Mutating an antibody Fv against the toxin YoeB

The starting design is an antibody Fv that sits against the N-terminal strand and neighbouring helices of its target, toxin YoeB from the Parcubacteria group. Every structure and outcome here comes from a structure prediction model, and no binding was measured.

Target sequence, possibly one domain of the protein: MYTLSPTRRYVDAAKKFNEKTKEKLKAQHELLAENPFHPSLRTKPLKGKLRGIFSFRIGRDRRGLFAINTQDKIIELLRLDWRSRIYQ

Starting design: VH: EVQLQQSGAELVRPGASVKLSCTTSGFTFSFGLIHWVKQRPEQGLEWIGRLDPEDGDTKYDPKFQGKATITVDTSSNTAYLHLSSLTSEDTAVYYCDGDKGYTIVDYWGPGTSVTVSS VL: DIVMTQSPSSLTVTTGEKVTMTCKSSQSLDFLGMKRNLLTWYQQKPGQSPKLLIYWTFNRYSGVPDRFTGSGSGTDFTLSISGVQAEDLAVYYCQNLGSSTYTFGAGTKLELK

Residues are numbered sequentially along each chain, not by an antibody numbering scheme. The heavy chain meets a charged helical face, with heavy-chain Asp97, Asp99 and Asp106 around target Arg8, and the acidic residues of CDR-H2 pairing with target Arg9, Lys16 and Arg79. The light chain makes more of the nonpolar contact. In CDR-L1, light-chain Phe31, Leu32 and Met34 lie against target residues that include Tyr10, Val11, Leu25 and His29, while CDR-L3 hydrogen-bonds to target Asp12 and Lys15. Each mutant is made from the best design so far and compared with it.

What happens with heavy-chain Phe31→Trp and light-chain Arg36→Asp together? The mutant is expected to be a stronger binder, and it becomes the best design so far. In CDR-H1, the phenylalanine only grazed target Arg9, whereas the tryptophan hydrogen-bonds to it through the backbone. In CDR-L1, the aspartate gives up the arginine's hydrogen bond and packing with target Thr3, and heavy-chain Asp55 also loses its salt bridge to target Lys16. Trading a positive charge for a negative one may suit this basic target, but neither mutation can be credited alone.

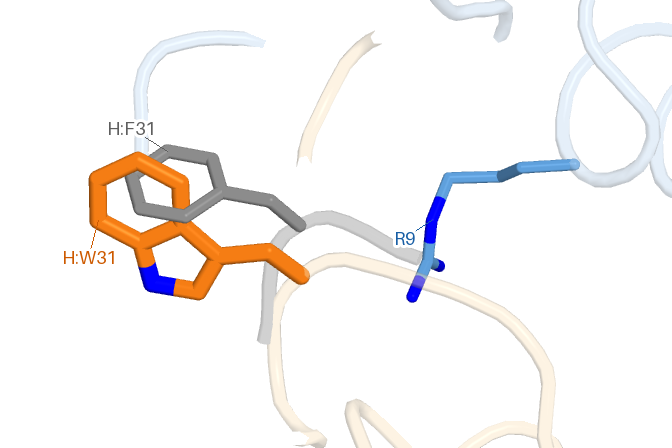
Heavy-chain Phe31→Trp beside target Arg9, with the old side chain gray, the new one orange and the target blue, as in all the close-ups. Dashes in these pictures mark polar contacts in a single prediction; the text follows the consensus of the predictions, so the two can differ.

How does light-chain Gly98→Ala, in CDR-L3, fare? A stronger binder is expected, so the alanine is carried forward. Like the glycine, it hardly reaches target Lys15, but light-chain Phe31 and Tyr102 now pack against that lysine. Alanine allows fewer backbone conformations than glycine, so it may help by steadying the loop and positioning nearby side chains.

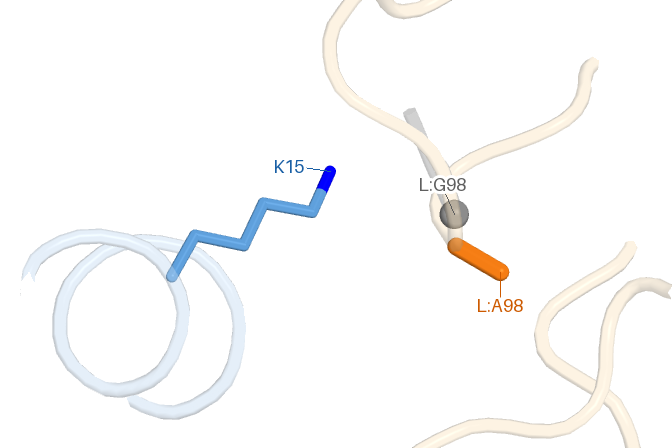
Light-chain Gly98→Ala with target Lys15.

What does light-chain Phe31→Tyr do? Expected binding is about the same, and phenylalanine stays. The tyrosine still rests on target Ala14 and Lys15, loses the contact with Val11 and adds a hydrogen bond to the Lys15 backbone. Meanwhile, light-chain Ser99 and Tyr102 lose their hydrogen bonds to that lysine, so the gain and losses may cancel.

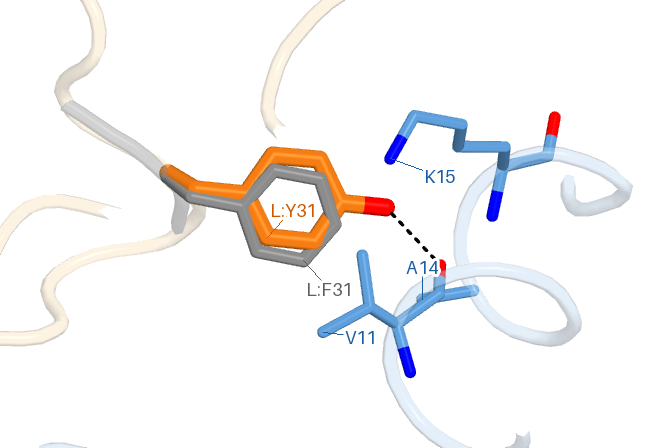
Light-chain Phe31→Tyr with target Val11, Ala14 and Lys15.

What follows from combining heavy-chain Arg50→Asn, Glu54→Gln and Tyr102→Ala? This mutant is expected to be a weaker binder and is set aside. In CDR-H2, Asn50 offers target Asp12 a hydrogen bond in place of a salt bridge, although heavy-chain Lys59 picks up a bridge to that aspartate. Gln54 still lies against target Arg9 but cannot pair by charge with Arg9 or Arg79. Position 102, in CDR-H3, has only faint contact with either side chain. The lost charge pairs are a plausible cause, though the mutations are not tested separately.

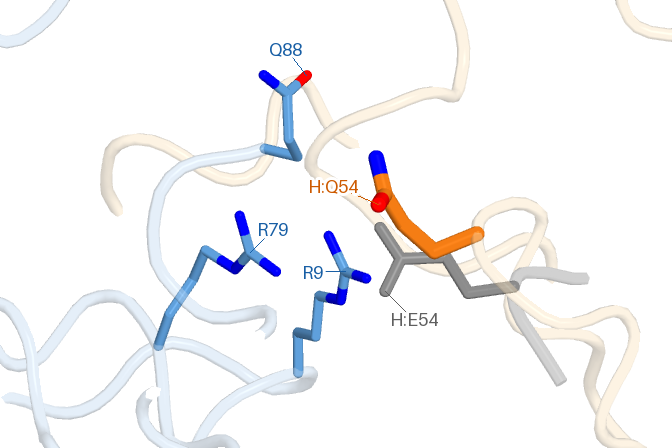
Heavy-chain Glu54→Gln with target Arg9, Arg79 and Gln88.

And heavy-chain His35→Asp, in CDR-H1? The expected result is a weaker binder, so histidine is retained. The aspartate forms a salt bridge with target Arg8, which the histidine only brushed. However, heavy-chain Asp97 and Asp99 lose their own bridges to Arg8, and heavy-chain Asp106 stops packing against it. An extra acid probably competes with those already there, showing how a new salt bridge can cost more than it brings.

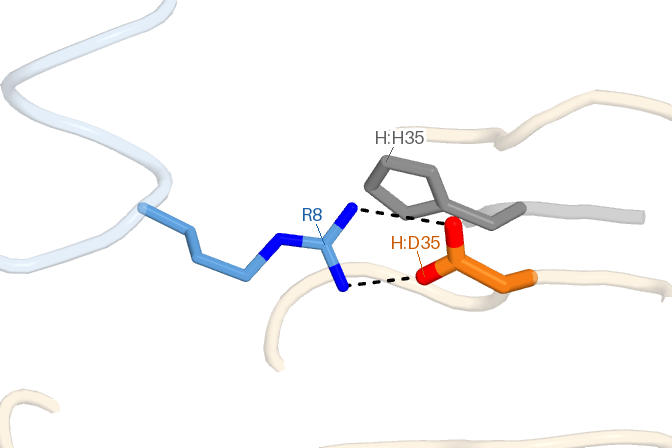
Heavy-chain His35→Asp with target Arg8.

What is the effect of heavy-chain Asp52→Asn? The mutant is expected to bind about as well as before and is not adopted. In CDR-H2, the aspartate paired with target Arg9 and Lys16 but also sat near the like charge of target Asp12. The neutral asparagine only skims Lys16. Removing attraction and repulsion together may leave the balance unchanged.

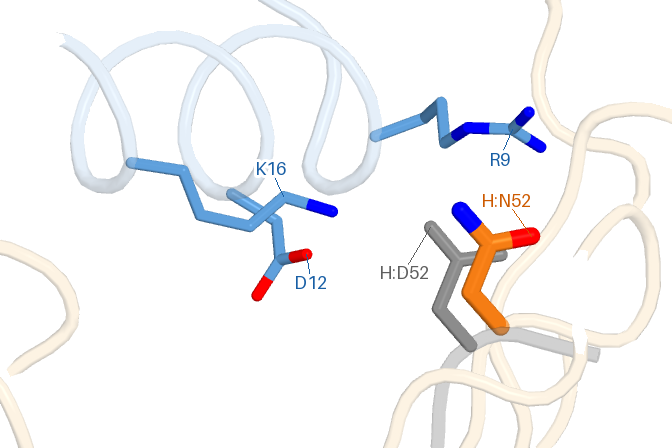
Heavy-chain Asp52→Asn with target Arg9, Asp12 and Lys16.

How do heavy-chain Ser30→Thr and light-chain Met34→Val work as a pair? They leave expected binding essentially unchanged, and neither is kept here. The serine's faint contact with target Arg9 disappears with threonine. The shorter, branched valine packs against target Leu4 and His29 instead of Pro6 and Tyr10, while light-chain Leu32 stops packing on His29. This looks like an even exchange of packing partners.

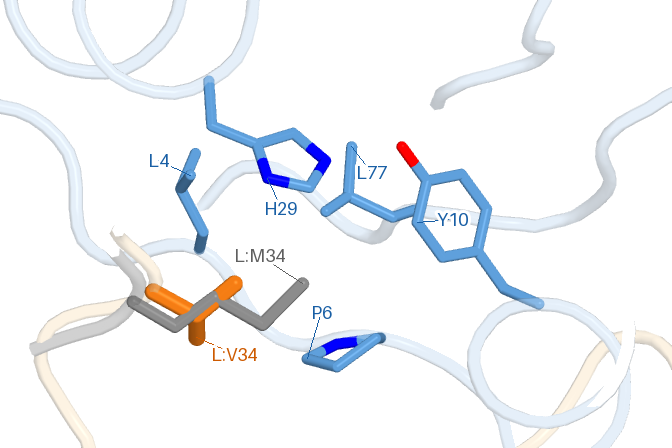
Light-chain Met34→Val with target Leu4, Pro6, Tyr10, His29 and Leu77.

What about light-chain Leu32→Gly? It is expected to be a far weaker binder, and leucine stays. The leucine lay along a target helix, against Lys22, Leu25, Lys26 and His29. Glycine preserves the backbone hydrogen bond to His29 but none of that packing, and light-chain Met34 also loses target Tyr10. Lysine has a long hydrocarbon stem, so this charged-looking patch can cradle a nonpolar side chain, which probably anchors the loop.

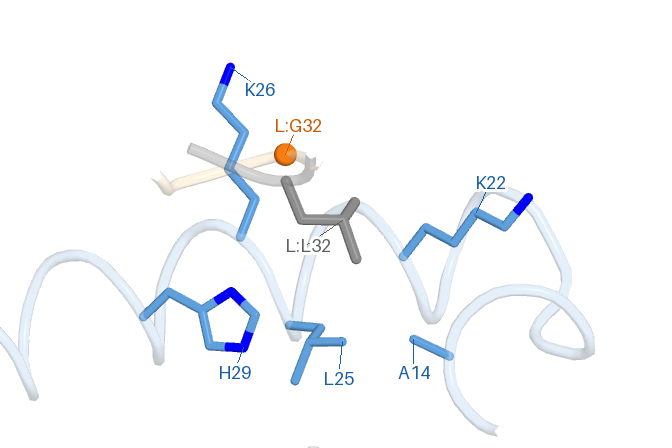
Light-chain Leu32→Gly with target Ala14, Lys22, Leu25, Lys26 and His29.

What comes of heavy-chain Asp52→Arg with light-chain Leu32→His and Tyr102→Leu? A far weaker binder is expected, and all three mutations are dropped. The complex cannot be placed with confidence, so the new contacts are unknown. Judging from the old ones, arginine would bring positive charge toward target Arg9 and Lys16, histidine would make the helix-packing position more polar, and leucine could not reproduce the tyrosine's hydrogen bonds to target Asp12 and Lys15. Any of these could contribute.

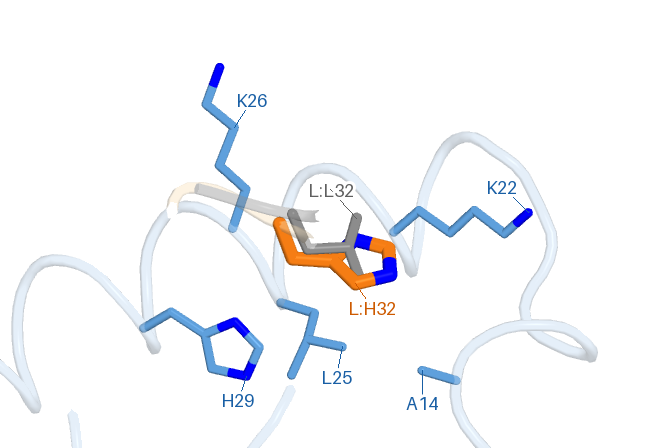
Light-chain Leu32→His with target Ala14, Lys22, Leu25, Lys26 and His29.

Where do heavy-chain Ile34→Met and Lys100→Glu, together with light-chain Leu97→Ala, lead? Expected binding holds steady, so the best design so far stands. Neither heavy-chain position has a lasting target contact before or after. In CDR-L3, the alanine keeps the backbone hydrogen bond to target Lys15 but gives up packing on Arg8, which light-chain Trp56 now touches. The leucine side chain seems dispensable in this setting.

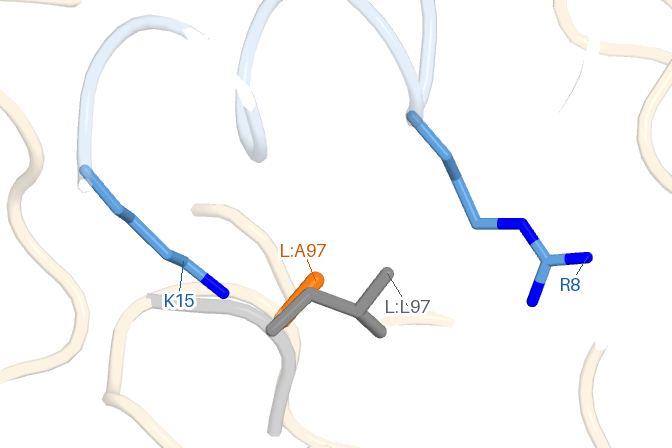
Light-chain Leu97→Ala with target Arg8 and Lys15.

How does heavy-chain Ile104→Pro fare alongside light-chain Met34→Val and Leu97→Ala? This combination is expected to be a stronger binder and becomes the best design so far. In CDR-H3, the proline packs on target Ser5, where isoleucine had only glancing contact. Val34 again meets target Leu4 and His29, and Ala97 keeps its backbone bond to Lys15. Light-chain Phe31 leaves target Lys15 and gains Pro6, Tyr10 and His29, while heavy-chain Glu54 loses its bridge to target Arg9.

The smaller side chains may let the phenylalanine settle more fully against the target. Both light-chain mutations appeared earlier in mutants with no expected gain, which points to the proline or to cooperation among the three, but the proline is never tested alone.

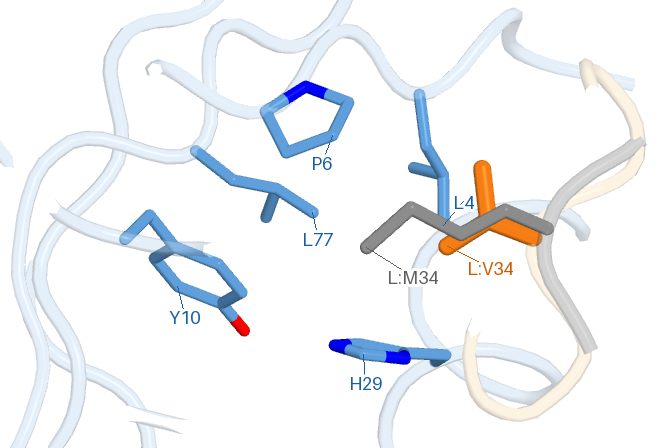
Light-chain Met34→Val with target Leu4, Pro6, Tyr10, His29 and Leu77.

What does light-chain Phe31→Ala do? The mutant is expected to be a much weaker binder and is discarded. The ring covered target Pro6, Tyr10, Val11, Ala14 and His29, whereas alanine holds no steady contact. Neighbouring light-chain Leu32 also loses target Lys22 and Leu25. Since tyrosine was tolerated earlier, the position probably needs a large ring to cover this largely nonpolar patch and support the loop.

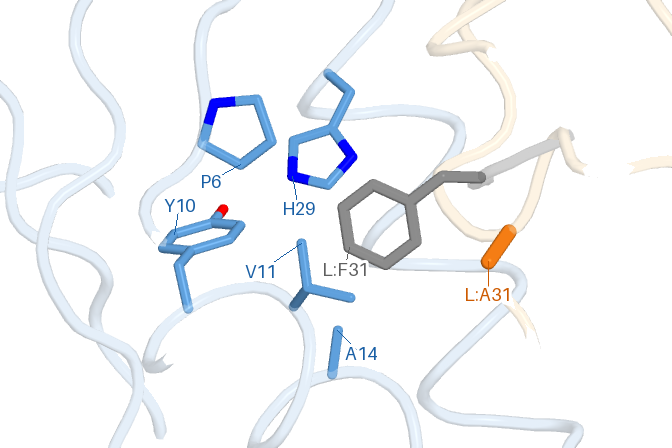
Light-chain Phe31→Ala with target Pro6, Tyr10, Val11, Ala14 and His29.

What happens with heavy-chain Ser30→Glu? There is no real change in expected binding, and serine remains. Both residues hydrogen-bond to target Arg9 through the backbone, and the glutamate gains no salt bridge. A contact that does not use the side chain may explain why this position tolerates substitution.

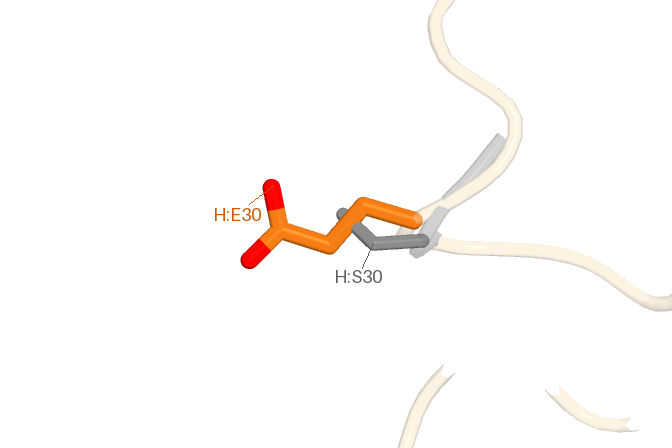
Heavy-chain Ser30→Glu, with no target residue near enough to be drawn.

And heavy-chain His35→Tyr with light-chain Tyr55→Phe? The mutant is expected to be a comparable binder, so it is not carried forward. Tyr35 packs on target Arg8 as the histidine does in the best design so far. Heavy-chain Leu33 and Asp97 gain backbone hydrogen bonds to that arginine, while heavy-chain Asp106 loses its packing there. Light-chain position 55, in the framework, scarcely reaches target Ser5 with or without its hydroxyl.

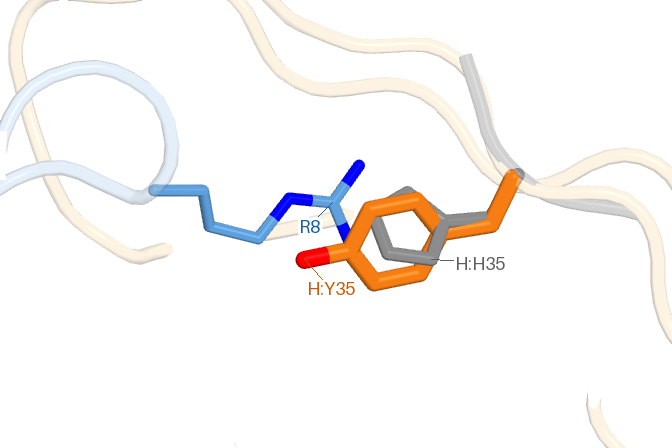
Heavy-chain His35→Tyr with target Arg8.

What results from heavy-chain His35→Leu and Pro53→Met? Expected binding again stays level, and neither mutation is kept. Leucine also packs on target Arg8, suggesting that position 35 accepts varied uncharged side chains. In CDR-H2, methionine loses the proline's slight contact with target Arg9. Heavy-chain Ser30, Trp31 and Gly32 lose their backbone bonds to Arg9, perhaps offset by heavy-chain Glu54 regaining its salt bridge there and Trp31 packing on target Leu78.

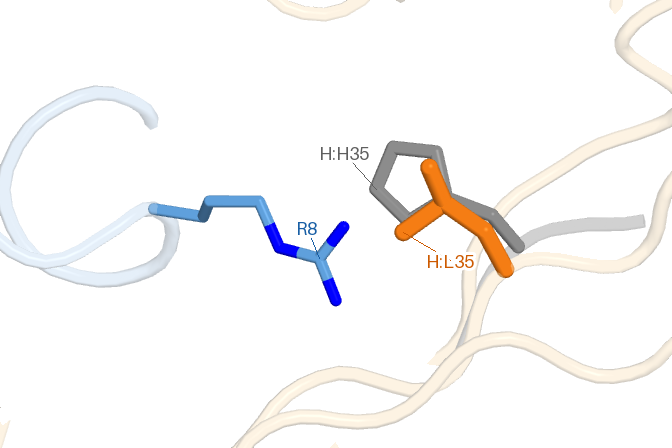
Heavy-chain His35→Leu with target Arg8.

How do heavy-chain Asp97→Gln and light-chain Gly33→Asp fare together? They are expected to give a weaker binder, and both are left out. Glutamine loses the salt bridge to target Arg8, and heavy-chain Asp99 loses its bridge too. In CDR-L1, the new aspartate packs on target Lys26, which glycine hardly reached, but also presses against the like-charged target Glu30. Either the disturbed arginine site or this repulsion could be responsible.

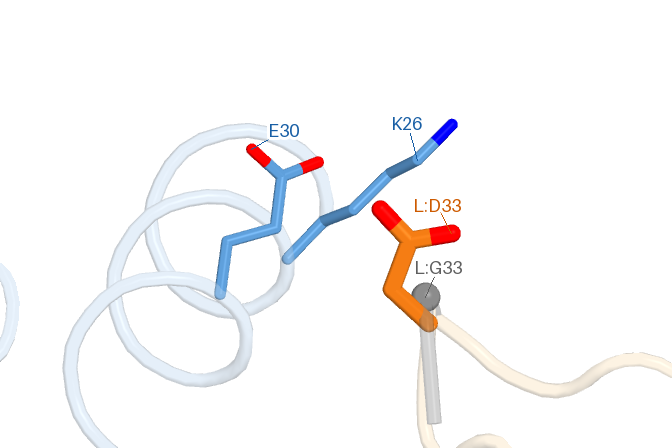
Light-chain Gly33→Asp with target Lys26 and Glu30.

The best design overall carries heavy-chain Phe31→Trp and Ile104→Pro, with light-chain Met34→Val, Arg36→Asp, Leu97→Ala and Gly98→Ala. It is expected to be a far stronger binder than the starting design, and its interface is predicted with confidence.

Final design: VH: EVQLQQSGAELVRPGASVKLSCTTSGFTFSWGLIHWVKQRPEQGLEWIGRLDPEDGDTKYDPKFQGKATITVDTSSNTAYLHLSSLTSEDTAVYYCDGDKGYTPVDYWGPGTSVTVSS VL: DIVMTQSPSSLTVTTGEKVTMTCKSSQSLDFLGVKDNLLTWYQQKPGQSPKLLIYWTFNRYSGVPDRFTGSGSGTDFTLSISGVQAEDLAVYYCQNAASSTYTFGAGTKLELK

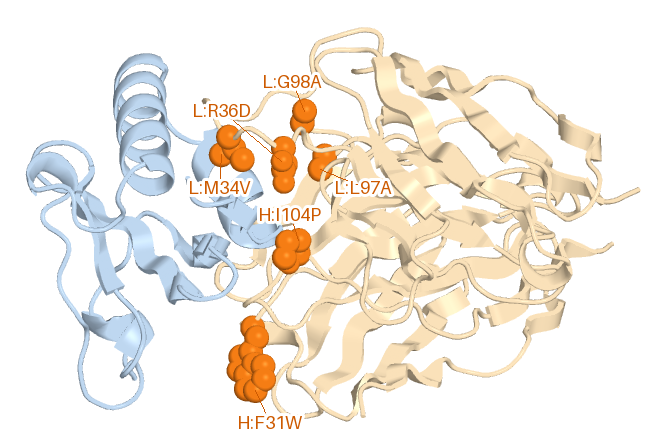
The whole final complex, with the target pale blue, the binder pale orange and the side chains that differ from the start as orange spheres.

For this target, the predictions most clearly favor substantial nonpolar side chains in CDR-L1: an aromatic ring at light-chain position 31 over target Pro6, Tyr10, Val11 and Ala14, and leucine at light-chain position 32 along the Lys22 to His29 helix. They also favor alanine over glycine at light-chain position 98 and, as a set, heavy-chain Pro104 with the compact light-chain Val34 and Ala97. Heavy-chain Trp31 and light-chain Asp36 are likewise supported only as a pair.

On the charged face, the predictions favor keeping heavy-chain Asp97, Asp99 and Asp106 around target Arg8, with an uncharged residue at heavy-chain position 35. On less direct evidence, they support heavy-chain Arg50 facing target Asp12, heavy-chain Glu54 facing target Arg79, and light-chain Tyr102 hydrogen-bonding to target Asp12 and Lys15. They argue against stripping the side chain from light-chain position 31 or 32 and against crowding another acid around target Arg8. More tentatively, they warn against an acid beside target Glu30 or a positive charge facing target Arg9 and Lys16.